The starting design is a helical minibinder of 73 residues, set against a sugar phosphate isomerase from Bacillales. Its first three helices lie against a surface made largely of loops. All structures and binding effects described here come from computation, not experiment.

Target sequence: MGTKKIAIQTQLWGNSNLEQDFQPIFDEARNAGYEGAECRFTVLKQKERLKLYLTEHSFTLVGVHASPEAFFDHGIPKPELDSILADMQDLNVMRLLISGGNLANLQDIMILADRCRAVGIELLYHNHAYEFEPGYQIFDELLKHPGVAIALDIGWLYRAGHKLEDFLDRYGERIRYFHIKDTTPDQWRELGTGDLDMKAVIKLIEQIPMDWWTVEQDNSELKAFESAAQSRKFLAQSDY

Starting design: LDELRRLMRERGYGDAFEDLIWLMRRYGRKNPAKFREMIERFMEFLRRQGADDDPDAWNALQDFIEDFMARLR

Computed backbone of the complex, before any changes:
């Protein structure tokens, strides 16, 4: 049995469903064997119910995911910025994952990183495939700011045609979080059923010390519980 | 495209839209029949997750797909 704590990204259940009621989703994640979840930041609207749930079940909200548009309107901070960070602090959610970076909005992300650091929140940039179109420029620019870390999405890295070993060699000291994700060219897959050598992936990423790994899968042919449970079982059978 | 990406991210469908862009780049002009098949499964998956409860975002996504599909012929 591994000693790493395992979370799941709740996108598999749908962000609209999450916003309506997180509890059935967290119940399924717990029943599938996950010790925590990562959610779209809009789950914070249910903060009072979240606080009770997380305490009652010893379940962890390891982070929330957003994009720059949650915090900025074309470079101008929104009024909601401070209240989102305050809600995160109140819930002891200390990881903010940001997607959607491009050359036009990197400064917004860096400003957000300053605001996060001031209140003890770690800002983590989460990649898709498009970030690799200008090579590594987006990562190199963001990482000039010492408050920015990487949440590496392994599945999107693979689809982008980049080797995990090469990315770890270049950026490993700045990686603080993983989305463990499997895929074929056409479909996101439950861990161990796609094209990635998931055992080799696990060996590589375990060399970077961190307390949590997060499973992510954007969609599945299976129902969300069945998909989540299958991927959790794969990790339980792996050495980590 | 950038404007729709922004809308999709704002409404909670940023990851799903990147999935769609991936399918468009991989299959769009090269294998339109395969693309149609995968788009149908993609849209049905989003509908089951309640995406059509946000009609502005849902209609914008459908219009984008229909416009792209019309250009394939």
């Amino acid at each position: 049995m591994g000693t790493k704590k395992i979370a799941i990204q709740t996108q598999l259940w749908g962000n609209s469903n999450l916003e309506q009621d997180f509890q059935p989703i967290f119940d399924e994640a717990r029943n599938a064997g996950y010790e925590g979840a990562e959610c779209r930041f809009t789950v914070l609207k249910q903060k009072e119910r979240l606080k009770l749930y997380l305490t009652e079940h010893s379940f962890t909200l390891v982070g929330v995911h957003a994009s720059p548009e949650a915090f900025f309107d074309h470079g101008i901070p929104k009024p909601e910025l401070d209240s989102i960070l305050a809600d995160m602090q109140d819930l002891n959610v200390m990881r903010l994952l940001i997607s959607g970076g491009n050359l036009a909005n990197l400064q917004d992300i860096m400003i957000l990183a300053d605001r996060c650091r001031a209140v003890g929140i770690e800002l983590l940039y989460h990649n898709h495939a498009y970030e690799f179109e200008p090579g590594y420029q987006i990562f190199d620019e963001l990482l000039k700011h010492p408050g920015v870390a990487i949440a590496l999405d392994i599945g999107w890295l693979y689809r982008a045609g980049h080797k995990l070993e090469d990315f770890l060699d270049r950026y490993g000291e700045r990686i603080r979080y993983f989305h463990i994700k499997d895929t074929t060219p056409d479909q996101w897959r439950e861990l161990g059923t796609g094209d990635l050598d998931m055992k080799a992936v696990i060996k590589l990423i375990e060399q970077i010390p961190m307390d949590w790994w997060t499973v992510e899968q954007d969609n599945s042919e299976l129902k969300a519980f069945e998909s989540a449970a299958q991927s959790r079982k794969f990790l339980a059978q792996s050495d980590y | 495209l950038d404007e729709l990406r922004r809308l999709m991210r704002e409404r909670g469908y940023g990851d799903a839209f990147e999935d769609l862009i991936w399918l468009m780049r991989r299959y769009g002009r090269k294998n339109p029949a395969k693309f149609r098949e995968m788009i149908e499964r993609f849209m049905e998956f989003l509908r089951r997750q309640g995406a059509d409860d946000d009609p502005d975002a849902w209609n914008a996504l459908q219009d984008f797909i229909e416009d792209f599909m019309a250009r394939l012929r």

On the binder's first helix, Arg6 and Arg9 form salt bridges with target Glu69. On the second, Asp15 hydrogen bonds to target His128, Asp19 hydrogen bonds to target Trp188, and Trp22 rests against target Trp156 and Arg159. The third helix runs past target Asp186, Asn219 and Glu221. Each mutant is built on the best design so far and compared with it. Below, residues belong to the binder unless marked as the target's.

The first mutant is E18L/R48K. Glu18, on the second helix, lies against target His128, Tyr130 and Trp156, while Arg48, on the third, only grazes target Asn17. The mutant ranks about level with the start and is not kept. Leu18 holds on to target His128 and Trp156 but leaves Tyr130, and Lys48 makes only glancing contacts. Position 18 may not need a charge, provided its side chain reaches the aromatic rings.

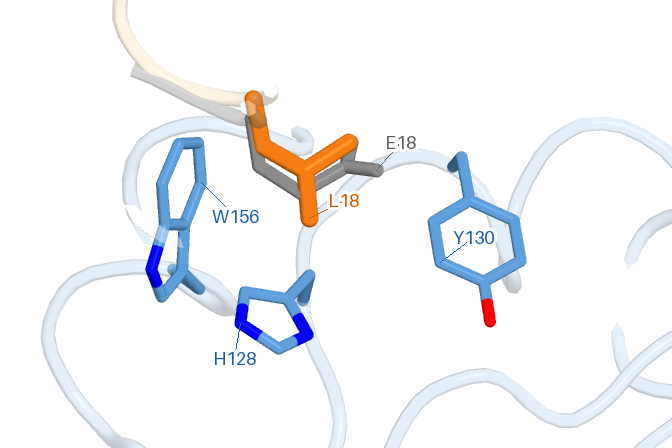
E18L beside target His128, Tyr130 and Trp156, with the old side chain in gray, the new one in orange and the target's residues in blue. These views use one predicted model apiece and draw its polar contacts as dashes; the discussion ignores those that don't recur across predictions.

D19E/W22Y changes the middle of the second helix. Asp19 hydrogen bonds to target Trp188 and sits near the like charge of target Asp218. Trp22 contacts target Trp156 and Arg159 and hydrogen bonds to the backbone of target Pro185. The score is essentially unchanged, so the starting design stays. Glu19 reaches further, to target Trp156 and Asn219, but remains close to Asp218. Tyr22 keeps the tryptophan's partners, plausibly because it too combines an aromatic face with a hydrogen bond donor.

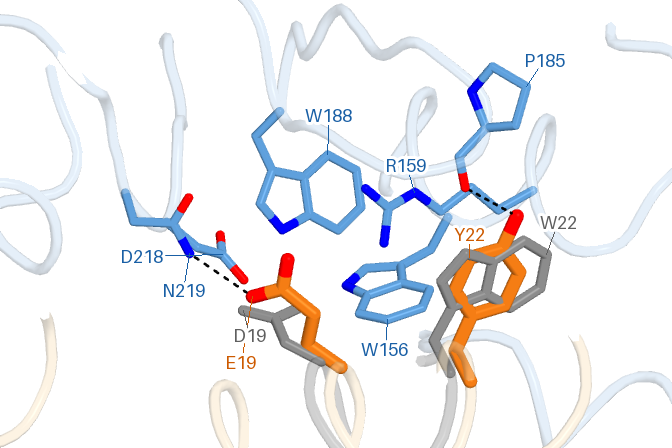
D19E and W22Y among target Trp156, Arg159, Pro185, Trp188, Asp218 and Asn219.

In R11K/F45Y, the residues replaced are Arg11, which brushes target Arg40 from the first helix, and Phe45, which meets target Asn219 from the third. This mutant is inferior by the score and is dropped. Both new side chains keep the old contacts, but Gln49 loses its hydrogen bond to the backbone of target Leu12 and its contact with target Trp13. The added hydroxyl may disturb that corner, although the lysine could also be responsible.

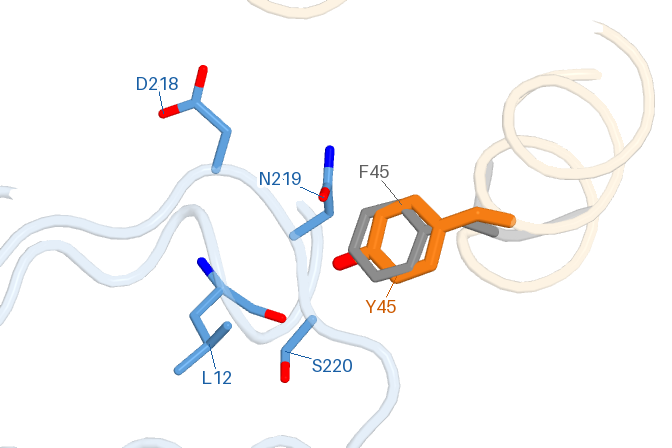
F45Y with target Leu12, Asp218, Asn219 and Ser220.

A16L/E18D enlarges Ala16, a second-helix residue just within reach of target Gln11, and shortens Glu18, which spans target His128, Tyr130 and Trp156. The modelled interface deteriorates, and neither edit is retained. Leu16 now presses against target Asp218, while Asp18 hydrogen bonds to target His128 but falls short of both Tyr130 and Trp156. Losing Trp156, which leucine at 18 still reaches, is one possible cost. Placing a hydrophobic group against a carboxylate is another.

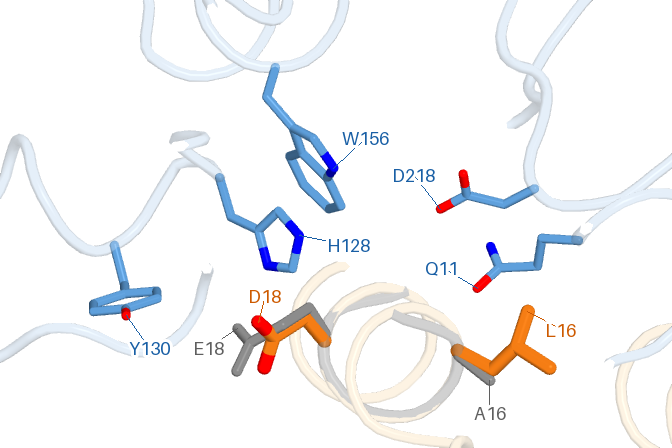
E18D and A16L near target Gln11, His128, Tyr130, Trp156 and Asp218.

Next comes R26K/E44R. Arg26, on the second helix, touches target Pro185 and forms a salt bridge with target Asp186, whereas Glu44, on the third, has no lasting target contact. The pair is expected to enhance affinity and becomes the best design so far. Arg44 forms a salt bridge with target Glu221, Phe45 extends to target Ser220 and Glu221, and Arg48 hydrogen bonds to the backbone of target Ser220. Lys26 stays on target Pro185, but the salt bridges from positions 26 and 34 to target Asp186 disappear. Turning an acid into a base beside an acidic loop is a plausible source of the gain, though the edits are not tested apart.

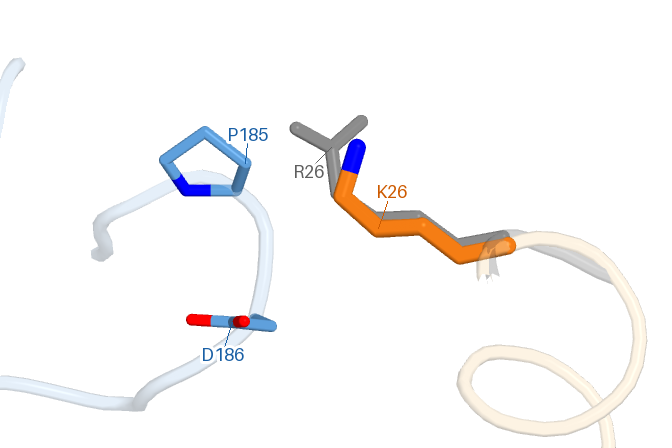
R26K next to target Pro185 and Asp186.

With those edits in place, R5Y/Q49M replaces Arg5, which skims target Tyr130 from the first helix, and Gln49 on the third. The glutamine now hydrogen bonds to the backbones of target Gln11, Leu12 and Asp218 and lies against target Trp13 and Gly14. The ranking hardly moves, and the mutant is set aside. Tyr5 remains peripheral. Met49 gives up the side-chain hydrogen bonds but preserves the packing, and its backbone bonds to target Asn17. Filling this space may matter as much as supplying an amide.

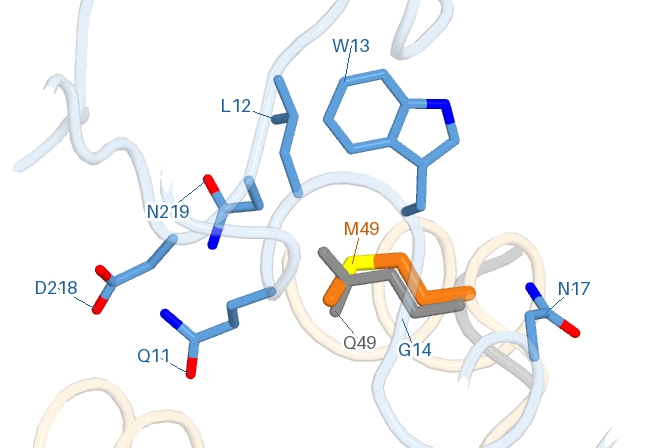
Q49M among target Gln11, Leu12, Trp13, Gly14, Asn17, Asp218 and Asn219.

R11K/D15V again alters the lightly engaged Arg11, this time with Asp15, which touches target Gln11 and hydrogen bonds to target His128 close to the acidic target Glu216. It scores far below the best design so far and is discarded. Val15 contacts target Gln11 and Asp218 but cannot bond to the histidine, and Glu18 slips off target Trp156. This polar site probably suits a hydrogen bond acceptor despite the nearby negative charge, though a contribution from Lys11 cannot be excluded.

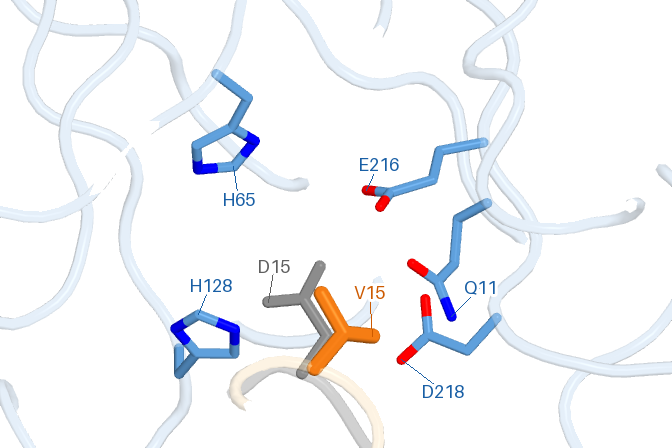
D15V with target Gln11, His65, His128, Glu216 and Asp218.

M38I/G50L changes Met38, which leans on target Asp186 from the third helix, and Gly50, whose backbone hydrogen bonds to target Ser16 from the following loop. The mutant ranks lower and is not adopted. Ile38 still meets target Asp186, but Leu50 loses the bond to Ser16. Further away, Asp19 gains a salt bridge with target Arg159 and Trp22 loses its bond to target Pro185. Glycine allows backbone angles that are costly for leucine, so strain in the loop is one possible explanation.

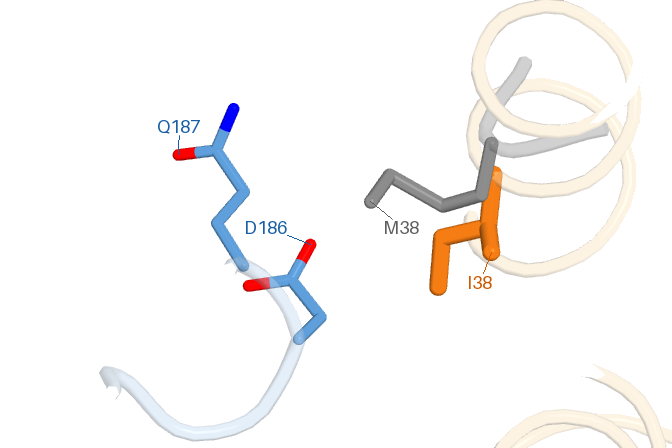
M38I beside target Asp186 and Gln187.

Y27N/F45Y edits Tyr27 of the second helix, which both rests on and hydrogen bonds to target Asp186, and Phe45, now lying along target Asn219, Ser220 and Glu221. Predicted affinity falls sharply, so the mutant is left behind. Asn27 keeps the hydrogen bond without the packing, and Tyr45 has no stable target contact. Binder positions 9, 10 and 12 also lose their backbone bonds to target Arg40 and Asn15. The whole binder appears to shift, perhaps because both rings help to seat it.

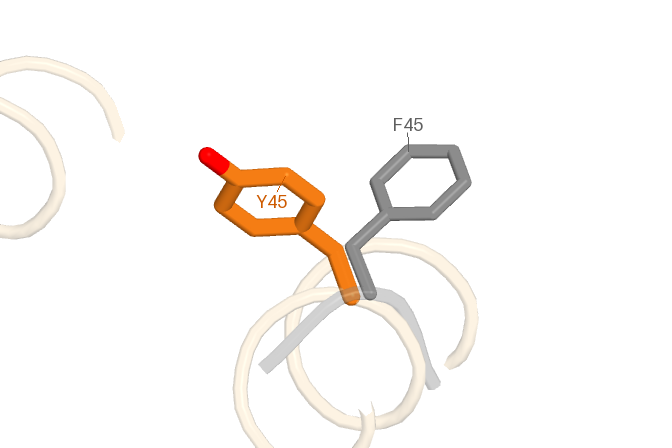
F45Y, with the old binder laid onto the new pose and no target residue close enough to be drawn.

R9K/R25L replaces two arginines. Arg9 forms a salt bridge with target Glu69, lies over target Ser67 and Gly100, and bonds through its backbone to target Arg40. Arg25, on the second helix, pairs with target Glu133. The result is inferior by the score and goes no further. Lys9 keeps target Glu69 and Ser67 but loses Gly100 and Arg40, and Leu25 makes no sustained contact. The loss may reflect the missing salt bridge at 25, the narrower coverage of lysine at 9, or both.

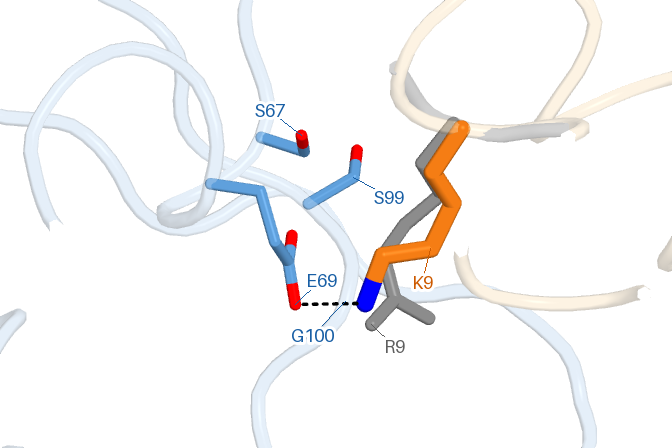
R9K near target Ser67, Glu69, Ser99 and Gly100.

R9G/R41M pairs a change at the same Arg9, with its link to target Glu69, and one at Arg41, which forms a salt bridge from the third helix to target Glu221. The modelled interface deteriorates greatly, and the best design so far stands. Gly9 retains only the backbone bond to target Arg40, and Met41 merely brushes target Gln187 and Glu221. Removing positive partners from these separate acidic patches is the likely cost, and glycine may also loosen the first helix.

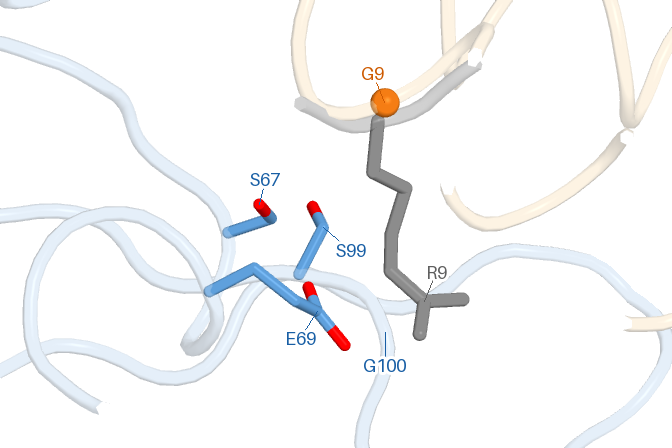
R9G with target Ser67, Glu69, Ser99 and Gly100.

E10A/D56E involves Glu10, whose backbone hydrogen bonds to target Arg40 from the first helix, and Asp56, which sits on the fourth helix with no regular target contact. This mutant scores above the best design so far and takes its place. Ala10 preserves the backbone bond, Glu56 stays off the target, and Arg9 now packs against target Glu69 as well as pairing with its charge. So small a change in contacts does not clearly explain the gain. Alanine's preference for helices, or one less negative charge near an acidic surface, may help.

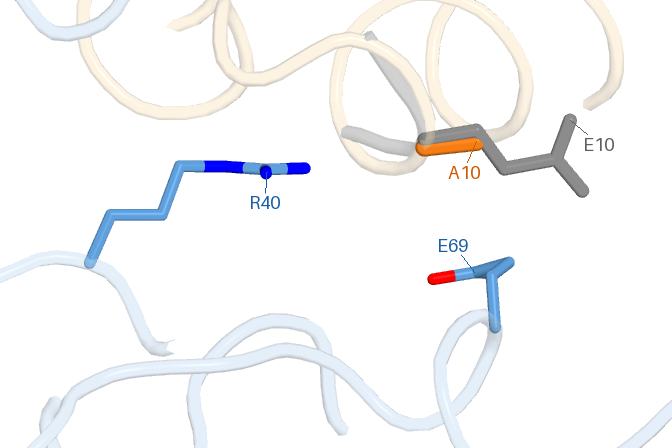
E10A beside target Arg40 and Glu69.

On this new background, R11E/W22Y reverses the charge of Arg11, at the fringe of target Arg40. It also replaces Trp22, which contacts target Ala129, Trp156 and Arg159 and bonds to the backbone of target Pro185. The mutant ranks much lower and is dropped. Tyr22 loses only target Ala129, and Glu11 remains marginal, but Arg9 packs less well on target Glu69 and Arg48 loses its bonds to target Asn17 and Leu222. Since tyrosine at 22 is tolerated alongside D19E, suspicion falls on Glu11, although its own contacts offer no explanation.

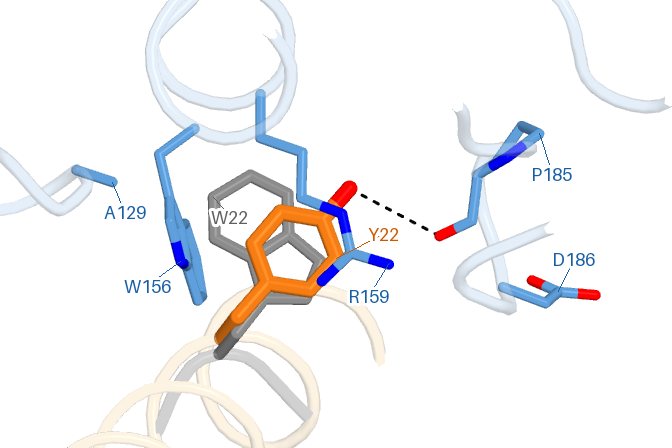
W22Y among target Ala129, Trp156, Arg159, Pro185 and Asp186.

W22Y/F45L combines the same replacement of Trp22, beside target Trp156 and Arg159, with one of Phe45, which at this stage touches target Asn219 and Ser220. It scores about the same and is not carried forward. Tyr22 again gives up only target Ala129, while Leu45 covers target Asn219, Ser220 and Glu221. Position 45 seems to accept a nonpolar side chain with or without a ring, whereas both mutants containing Tyr45 rank lower.

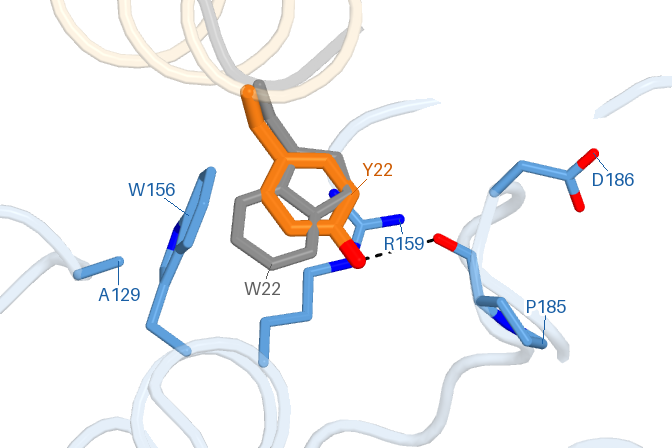
W22Y with target Ala129, Trp156, Arg159, Pro185 and Asp186.

W22Y/R25K changes Trp22, on that same patch, together with Arg25, the partner of target Glu133. No clear change in affinity is predicted, and the best design so far is retained. Tyr22 makes its familiar contacts, Lys25 preserves the salt bridge, and Lys34 regains target Asp186. Given the lower rank of the mutant containing Leu25, positive charge seems more important here than the particular base that carries it.

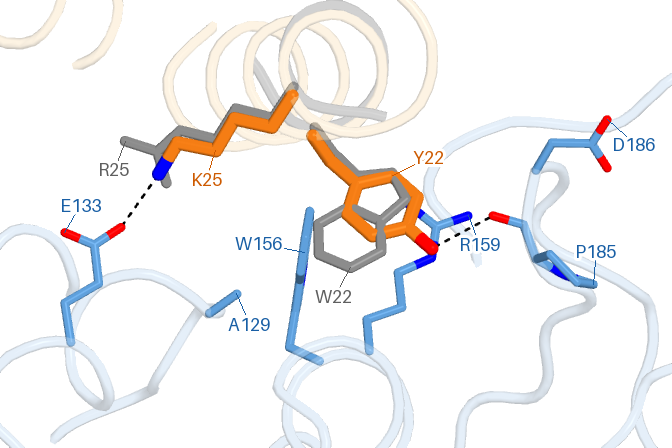
W22Y and R25K near target Ala129, Glu133, Trp156, Arg159, Pro185 and Asp186.

The best design overall is E10A/R26K/E44R/D56E, which ranks above the start and has a confidently predicted interface. The Arg44 salt bridge is not among its steady contacts, so any benefit of that residue may lie in general charge complementarity.

Final design: LDELRRLMRARGYGDAFEDLIWLMRKYGRKNPAKFREMIERFMRFLRRQGADDDPEAWNALQDFIEDFMARLR

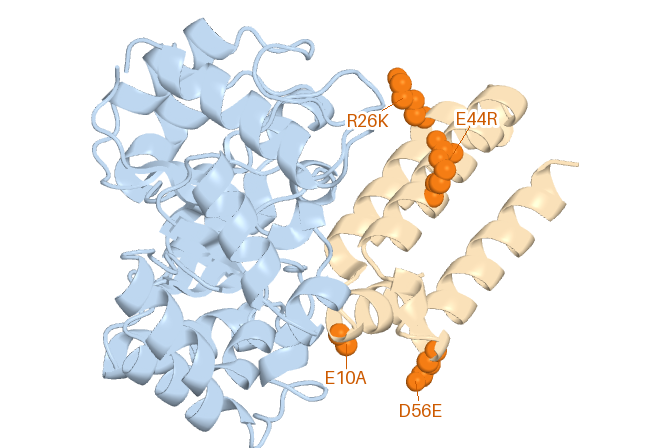
The whole final complex, with the target in pale blue, the binder in pale orange and the side chains that differ from the start as orange spheres.

Because every mutant carries paired edits, preferences at single positions remain inferences. The predictions favor positive side chains facing the target's acids: Arg6 and Arg9 at Glu69, arginine or lysine at 25 for Glu133, and Arg41, with Arg44 nearby, at Glu221. In the center, they favor Asp15 as an acceptor for target His128, a side chain at 18 long enough to reach target Trp156, an acid at 19 for target Trp188, and tryptophan or tyrosine at 22. Around these, they favor Tyr27 on target Asp186, phenylalanine or leucine at 45, glutamine or methionine at 49, and glycine at 50, while alanine suffices at 10. They disfavor stripping the salt bridges, shortening residues 18 or 27, and placing valine at 15, leucine at 16 or tyrosine at 45. They also favor leaving Arg11 alone, since it makes little contact yet every mutant that changes it ranks lower.